An arginine on a helix is the most distinctive residue of this site on the target, bacterial N-acetyl-alpha-D-glucosaminyl L-malate deacetylase 1. It offers a long stem for packing and a charged tip for hydrogen bonds.

Target sequence: MKTGKNILIIAPHPDDEVLGCGGVMAKYAGNGNKVFVLIMTRGTPKLYGHERIENVRREAKAAQRIIGVEETRFLDFPAPELDTVSLAEMARAIEKILKELQINILFLPHNGDIHNDHKVVFNAAMVAARPINNYTVKEIYCFETLSETEWAHPFSNDVFIPNFFVDISDFFQTKIEAMKCFKSQLRDYPSSRSLEALEALSRFRGSTVGYHYAEAFMIIRIIE

Starting minibinder, 63 residues: SHSRRLRANIAAVDVFLRLVDLLEAEGTPLSARLIEKLDRMNVRQLIRYFARHPKYQARVDAN

In silico complex, binder last:
């Protein structure tokens, strides 16, 4: 199990990091690692209103504290309009954070996800994490996000095919308690944004590798 | 051990959120500065801070 690492989860929007990585974040934070979260966007005020925008950020901070996140960084790129932002600008912002925090391990949204902001964040982060100039990122994974990954187009380039599984059996309750902080985002079953759907996914992924609960990832690049 | 850590984290977050509500209702510059200070803390820092300043737990329990 990983120890002594600086680990960054990049989330396009608040809650993406808990949906995809809540268990692995709790596990690694409890094992002598520093876990960081970067939230790329702020909701557009015209679409969401200032109070709701600040409320979801407060919910995210509460969830991340339950998990044991070391520090949360917020950028203010416009959601859901990341396709209007220079890729170079986003990549430079991410690169600055990777260097400042000396990040070793990076978790990204899946490039094939249906939400365009997920695609843009993945691409910007891959540019930022190029192995140049005294780089520190040695491991890159992407995570699945309920209501984004399973709704992706059914083509080979967009399909989430996990090949890295983390046992979260002892951390599943922490993931659930963290997700409960997002009162504004949770929906009732049978929504894919329900606690029941999240448990079902974690049990399914665990069962494919002989665990009670797991989180699943795709390995993007490992350098050793 | 992990269950104990989870309970401690939940408790610290609860105290923080309830305290922020009280401090926002006060609306003073000192209250605003305290909110900003606490908002920068991770959960381990919050746990230690509230342990060193038991008056805040007592305040939220009284309301």
């Amino acid at each position: 199990m990983k120890t002594g690492k600086n680990i960054l989860i990049i989330a396009p929007h608040p809650d993406d990091e808990v949906l995809g990585c809540g268990g692995v974040m709790a596990k690694y934070a409890g094992n002598g690692n520093k876990v960081f979260v970067l939230i790329m966007t702020r909701g557009t005020p015209k679409l969401y209103g200032h109070e709701r925008i600040e409320n979801v950020r407060r919910e995210a901070k509460a969830a991340q504290r339950i998990i044991g996140v070391e520090e949360t960084r917020f950028l203010d790129f416009p959601a859901p309009e990341l396709d209007t932002v220079s890729l170079a600008e986003m990549a430079r912002a991410i690169e600055k954070i990777l260097k400042e925090l000396q990040i070793n391990i990076l978790f990204l949204p899946h490039n094939g996800d249906i939400h365009n902001d997920h695609k843009v964040v993945f691409n910007a982060a891959m540019v930022a994490a190029r192995p140049i100039n005294n780089y520190t990122v040695k491991e890159i994974y992407c995570f699945e996000t309920l209501s984004e990954t399973e709704w992706a187009h059914p083509f080979s380039n967009d399909v989430f095919i996990p090949n890295f599984f983390v046992d979260i059996s002892d951390f599943f309750q922490t993931k659930i308690e963290a997700m409960k902080c997002f009162k504004s985002q949770l929906r009732d079953y049978p929504s894919s944004r329900s606690l029941e759907a999240l448990e079902a996914l974690s049990r399914f992924r665990g069962s494919t590798v002989g665990y009670h609960y797991a989180e699943a990832f795709m390995i993007i690049r490992i350098i050793e | 051990s992990h269950s104990r850590r989870l309970r401690a984290n939940i408790a610290a977050v609860d105290v923080f959120l309830r305290l922020v509500d009280l401090l926002e209702a006060e609306g003073t510059p000192l209250s605003a500065r305290l909110i900003e200070k606490l908002d920068r803390m991770n959960v381990r820092q919050l746990i230690r801070y509230f342990a060193r300043h038991p008056k805040y737990q007592a305040r939220v329990d009284a309301n």

That arginine, target R65, initially touches binder V13, V43 and L46 and hydrogen-bonds to the binder's backbone. Nothing here is measured; every structure and outcome is predicted. Mutations always refer to the binder and are made on the current lead, initially the starting design.

## Mutant 1

Q: Does K to E at position 55 improve the match with the target?

A: Yes, predicted binding improves, and this becomes the current lead. Neither residue on helix 4 keeps contact with the target, so contacts do not explain the gain.

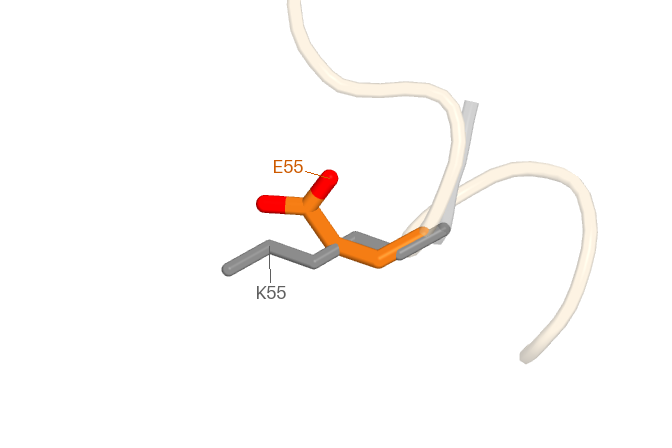
K to E at position 55, old side chain gray and new orange; target residues, otherwise blue, are too distant to appear. Throughout, dashed lines are the polar contacts of just the one model drawn; the text counts only contacts that most of the models share.

## Mutant 2

Q: How do H to N at position 2, R to A at 7 and Q to E at 45 affect complex formation?

A: It is predicted to be favoured, and all three carry forward. N2 retains contact with target F171 and adds a hydrogen bond to the target's D170 backbone, while positions 7 and 45 make no lasting contact. That bond may help, but no mutation is isolated.

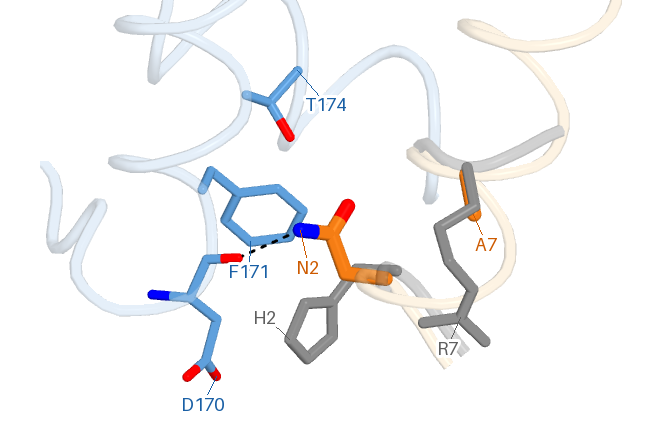
H to N at position 2 and R to A at 7, with target D170, F171 and T174.

## Mutant 3

Q: Is M to Q at position 41 with N to L at 42 an upgrade or a downgrade?

A: A large predicted downgrade, leaving no reliable binding arrangement. In the current lead, these loop residues hydrogen-bond to target R65 and E70. Leucine cannot reproduce asparagine's side-chain bond, which may contribute.

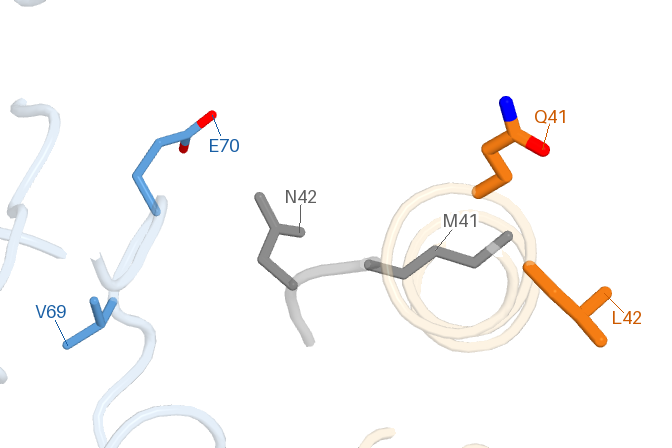
M to Q at position 41 and N to L at 42, overlaid on the earlier pose, with target V69 and E70.

## Mutant 4

Q: How does binding shift, if at all, with R to K at position 5, V to L at 13 and V to L at 43?

A: Predicted binding shifts sharply downward, and placement becomes uncertain. Binder R5 only grazes the target, whereas both valines rest against target R65. The larger leucines may crowd it.

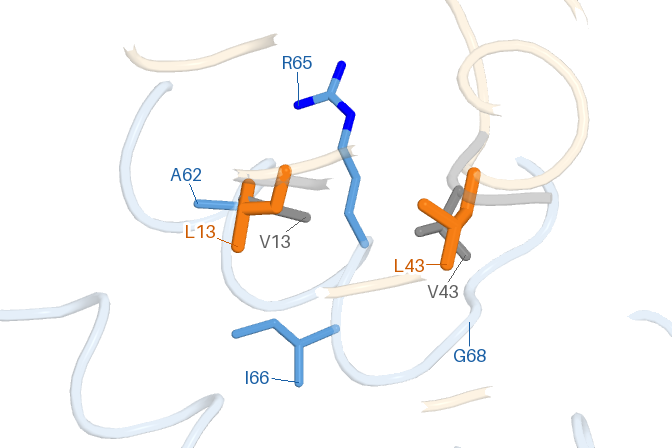
V to L at positions 13 and 43, with target A62, R65, I66 and G68.

## Mutant 5

Q: Do R to G at position 5, I to L at 10 and V to M at 43 improve complementarity?

A: No, predicted binding worsens greatly, with no convincing fit. Binder I10 normally lies against target I66 and E177, and V43 against target R65. Reshaping them may spoil that packing, and glycine may loosen helix 1.

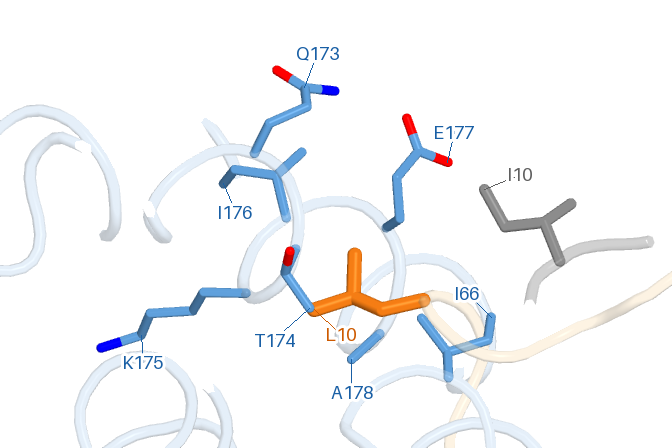
I to L at position 10, overlaid on the earlier pose, with target residues including I66 and E177.

## Mutant 6

Q: What does E to R at position 36 do to complex formation?

A: It is predicted to be roughly unaffected, and the current lead stays. Neither side chain on helix 2 engages the target steadily, probably explaining why charge reversal is tolerated.

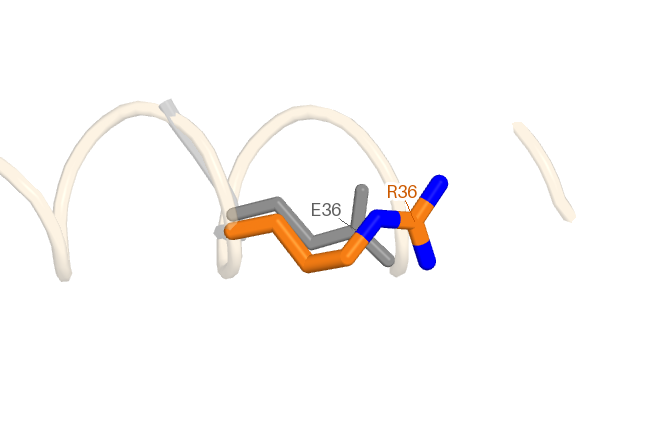
E to R at position 36, with no target residue nearby.

## Mutant 7

Q: Is N to L at position 2 with I to F at 10 an upgrade or a downgrade?

A: A steep predicted downgrade, without a dependable pose. Leucine lacks the amide that bonds to target D170, and phenylalanine may be too bulky beside target I66. Either could be responsible.

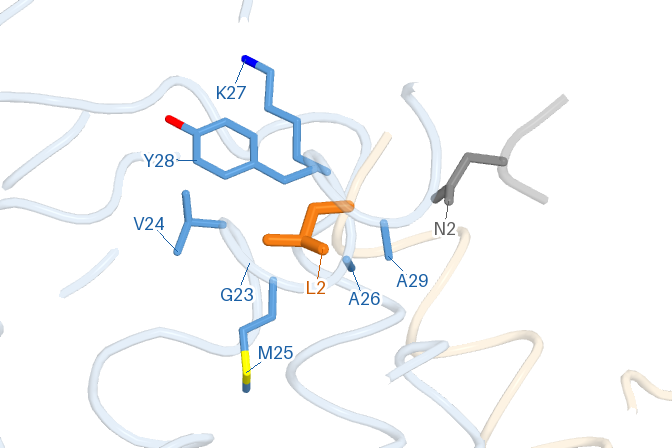
N to L at position 2, overlaid on the earlier pose, with target G23 through A29.

## Mutant 8

Q: Which way, if any, does binding shift with L to F at position 6 and D to A at 39?

A: Far downward in the prediction, which cannot place the binder confidently. A ring may not fit where binder L6 meets target Q173, T174 and E177. Alanine also cannot form D39's salt bridges to target K61 and R65, though the effects are not separated.

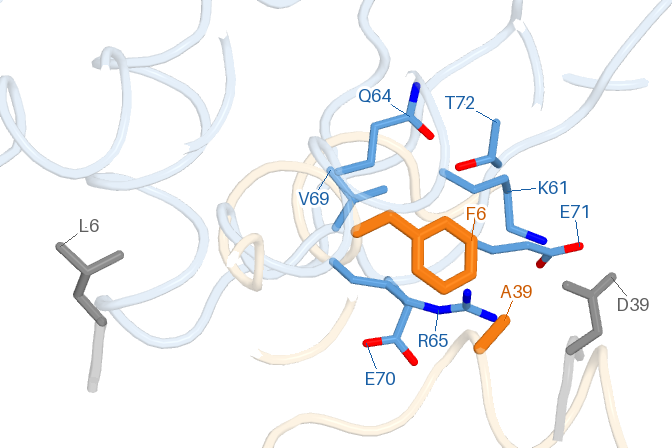
L to F at position 6 and D to A at 39, overlaid on the earlier pose, with target residues including K61 and R65.

## Mutant 9

Q: Does R to W at position 59 improve complementarity?

A: No, modelled binding worsens greatly, and the pose becomes doubtful. Binder R59, on helix 4, has no persistent target contact, so the contacts leave this unexplained.

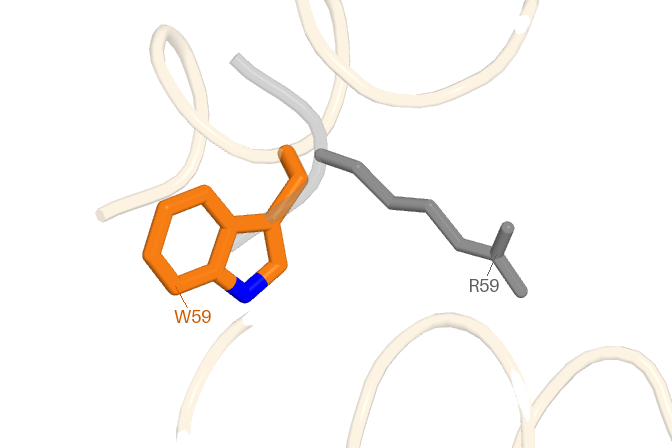
R to W at position 59, overlaid on the earlier pose, with no target residue nearby.

## Mutant 10

Q: How do R to Y at position 5 and L to F at 46 affect complex formation?

A: It is predicted to be strongly disfavoured. F46 on helix 3 still meets target R65, but position 5 stops brushing target G30 and F171, and binder N2 loses its packing on F171. Helix 1 may be less well seated.

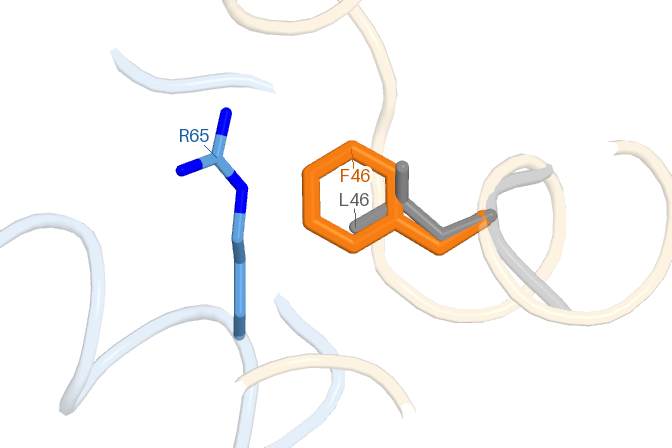
L to F at position 46, with target R65.

## Mutant 11

Q: Are R to K at position 5, F to I at 16 and M to F at 41 an upgrade or a downgrade?

A: A large predicted downgrade, with no settled arrangement. In the current lead, R5 is peripheral, while F16 and the M41 backbone both meet target R65. The mutations may distort the surface around that arginine.

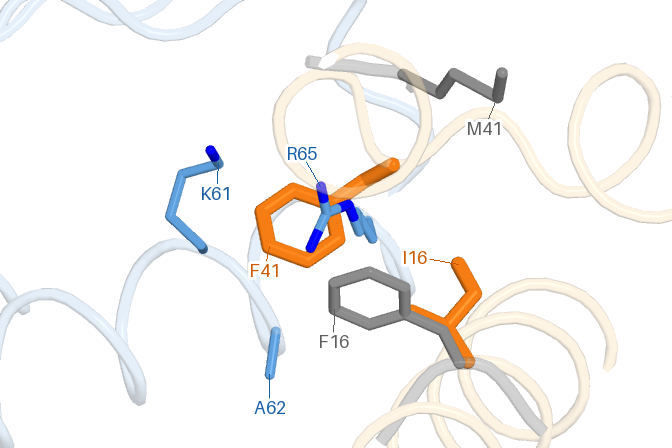
F to I at position 16 and M to F at 41, overlaid on the earlier pose, with target K61, A62 and R65.

## Mutant 12

Q: How does binding shift, if at all, with F to Y at position 16 and M to D at 41?

A: Predicted binding shifts far downward, and no trustworthy pose emerges. Both neighbours of target R65 become more polar, which may disrupt packing or the loop's backbone hydrogen bond.

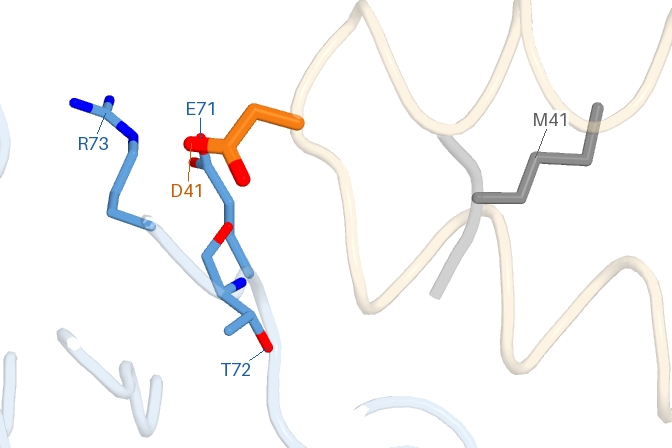
M to D at position 41, overlaid on the earlier pose, with target E71, T72 and R73.

## Mutant 13

Q: Do R to Q at position 5 and V to M at 13 improve complementarity?

A: No, predicted binding is much worse and placement unreliable. Binder V13 sits against target A62 and R65, where longer side chains may not fit. However, both mutants that enlarge it also replace binder R5.

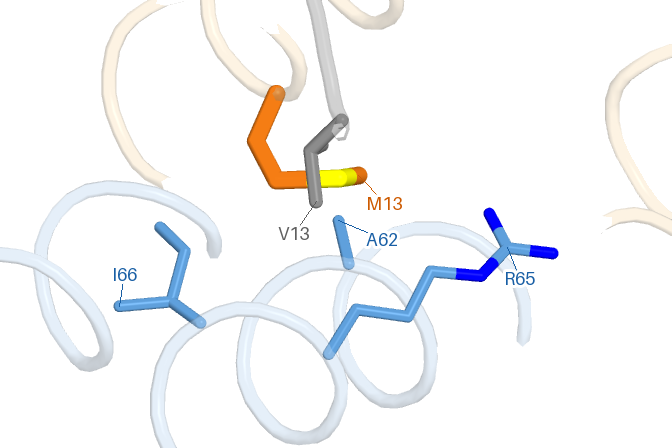
V to M at position 13, with target A62, R65 and I66.

## Mutant 14

Q: What does L to E at both positions 17 and 30 do to complex formation?

A: It is predicted to be favoured, making this the current lead. E17 grazes target A62, E30 makes no lasting contact, and binder D39 loses its salt bridges to target K61 and R65. These contacts do not readily explain the gain.

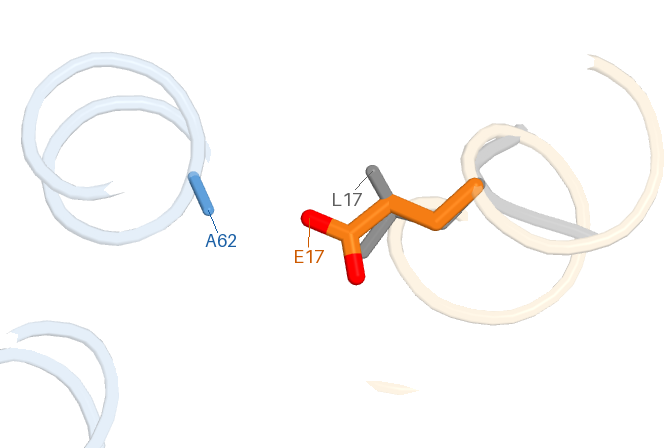
L to E at position 17, with target A62.

## Mutant 15

Q: Are N to W at position 2, N to L at 42 and V to Y at 43 an upgrade or a downgrade?

A: A severe predicted downgrade, with no clear binding mode. The replaced asparagines hydrogen-bond to target D170, T174 and E70. Losing them may hurt, as may crowding target R65 with tyrosine.

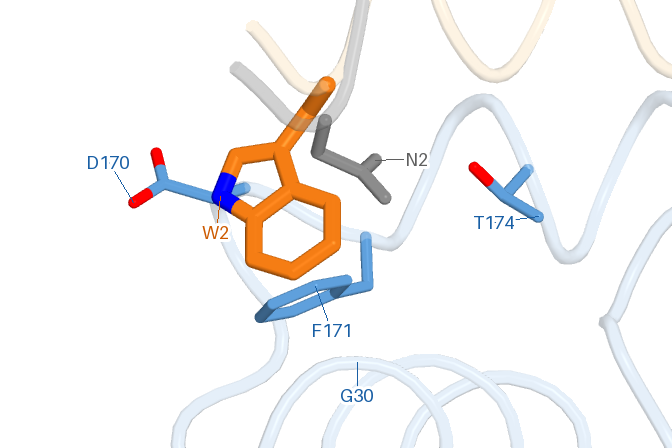
N to W at position 2, with target G30, D170, F171 and T174.

## Mutant 16

Q: Which way, if any, does binding shift with N to W at position 2 and L to W at 46?

A: Predicted binding shifts sharply downward. W2 touches target Q173 but loses asparagine's hydrogen bonds. W46 still meets target R65, while binder V13 and F16 lose contact with it, perhaps through crowding. Binder D39 regains its salt bridges, apparently without compensating.

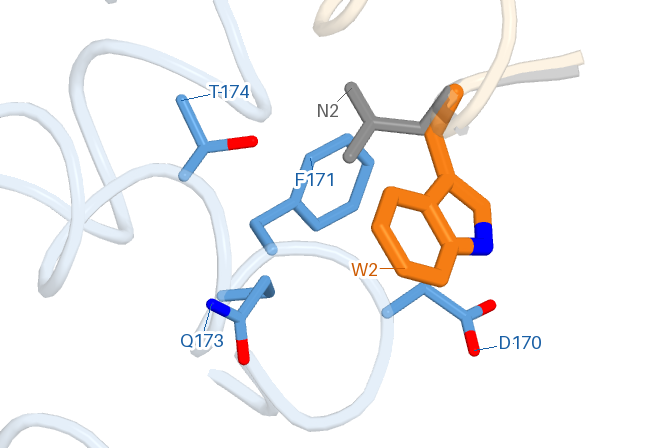
N to W at position 2, with target D170, F171, Q173 and T174.

## Mutant 17

Q: Does K to R at position 37 improve complementarity?

A: No, predicted binding is essentially unchanged, and the current lead stays. This helix 2 position keeps its charge and still has no stable target contact.

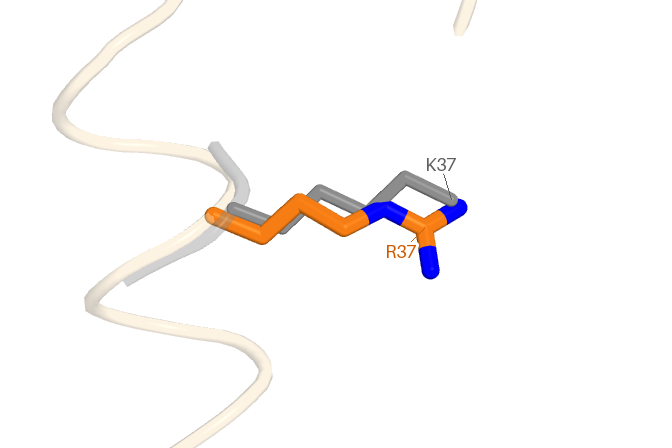
K to R at position 37, with no target residue nearby.

## Mutant 18

Q: How does R to E at position 40 affect complex formation?

A: It is predicted to be about the same, so the mutation is not kept. Both residues on helix 2 only skim target R65, suggesting that charge here matters little.

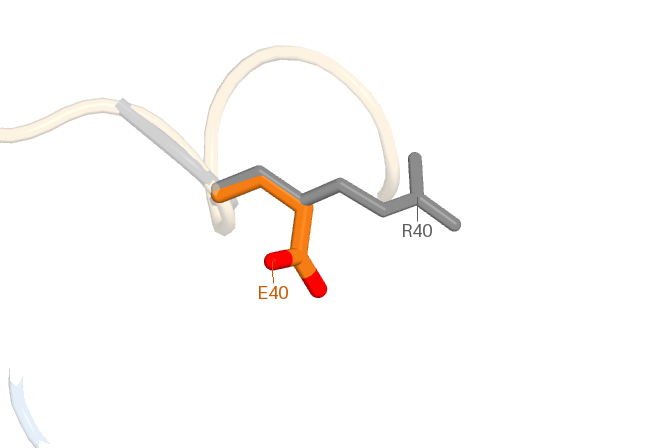
R to E at position 40, with no target residue close enough to draw.

## What the target wants

The best design is mutant 14, predicted to bind far better than the start. It carries H to N at position 2, R to A at 7, L to E at 17 and 30, Q to E at 45 and K to E at 55.

Final sequence: SNSRRLAANIAAVDVFERLVDLLEAEGTPESARLIEKLDRMNVRELIRYFARHPEYQARVDAN

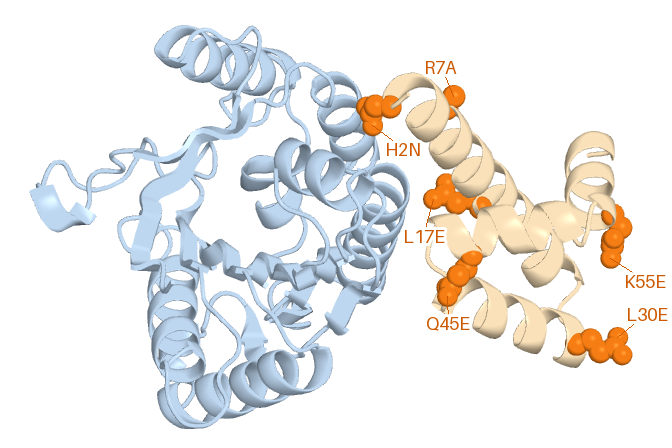
The final complex, target pale blue and binder pale orange, with mutated side chains as orange spheres.

The predictions favour surrounding target R65 with the binder's hydrophobic V13, F16, V43 and L46, plus backbone hydrogen bonds from positions 39 and 41. Aliphatic binder L6 and I10 cover target I66, Q173, T174 and E177. Binder asparagines 2, 9 and 42 bond to the target backbone at D170, I66 and E70, respectively, and binder R44 pairs with target E70.

They disfavour mutants that enlarge the packing residues or make asparagines 2 or 42 hydrophobic, although these mutations always come in combinations. Tryptophan at position 59 is disfavoured on its own, while binder D39's salt bridges appear dispensable. Every predicted gain keeps the hydrophobic interface residues and adds glutamate outside the main contacts, though glutamate at position 40 brings no clear benefit.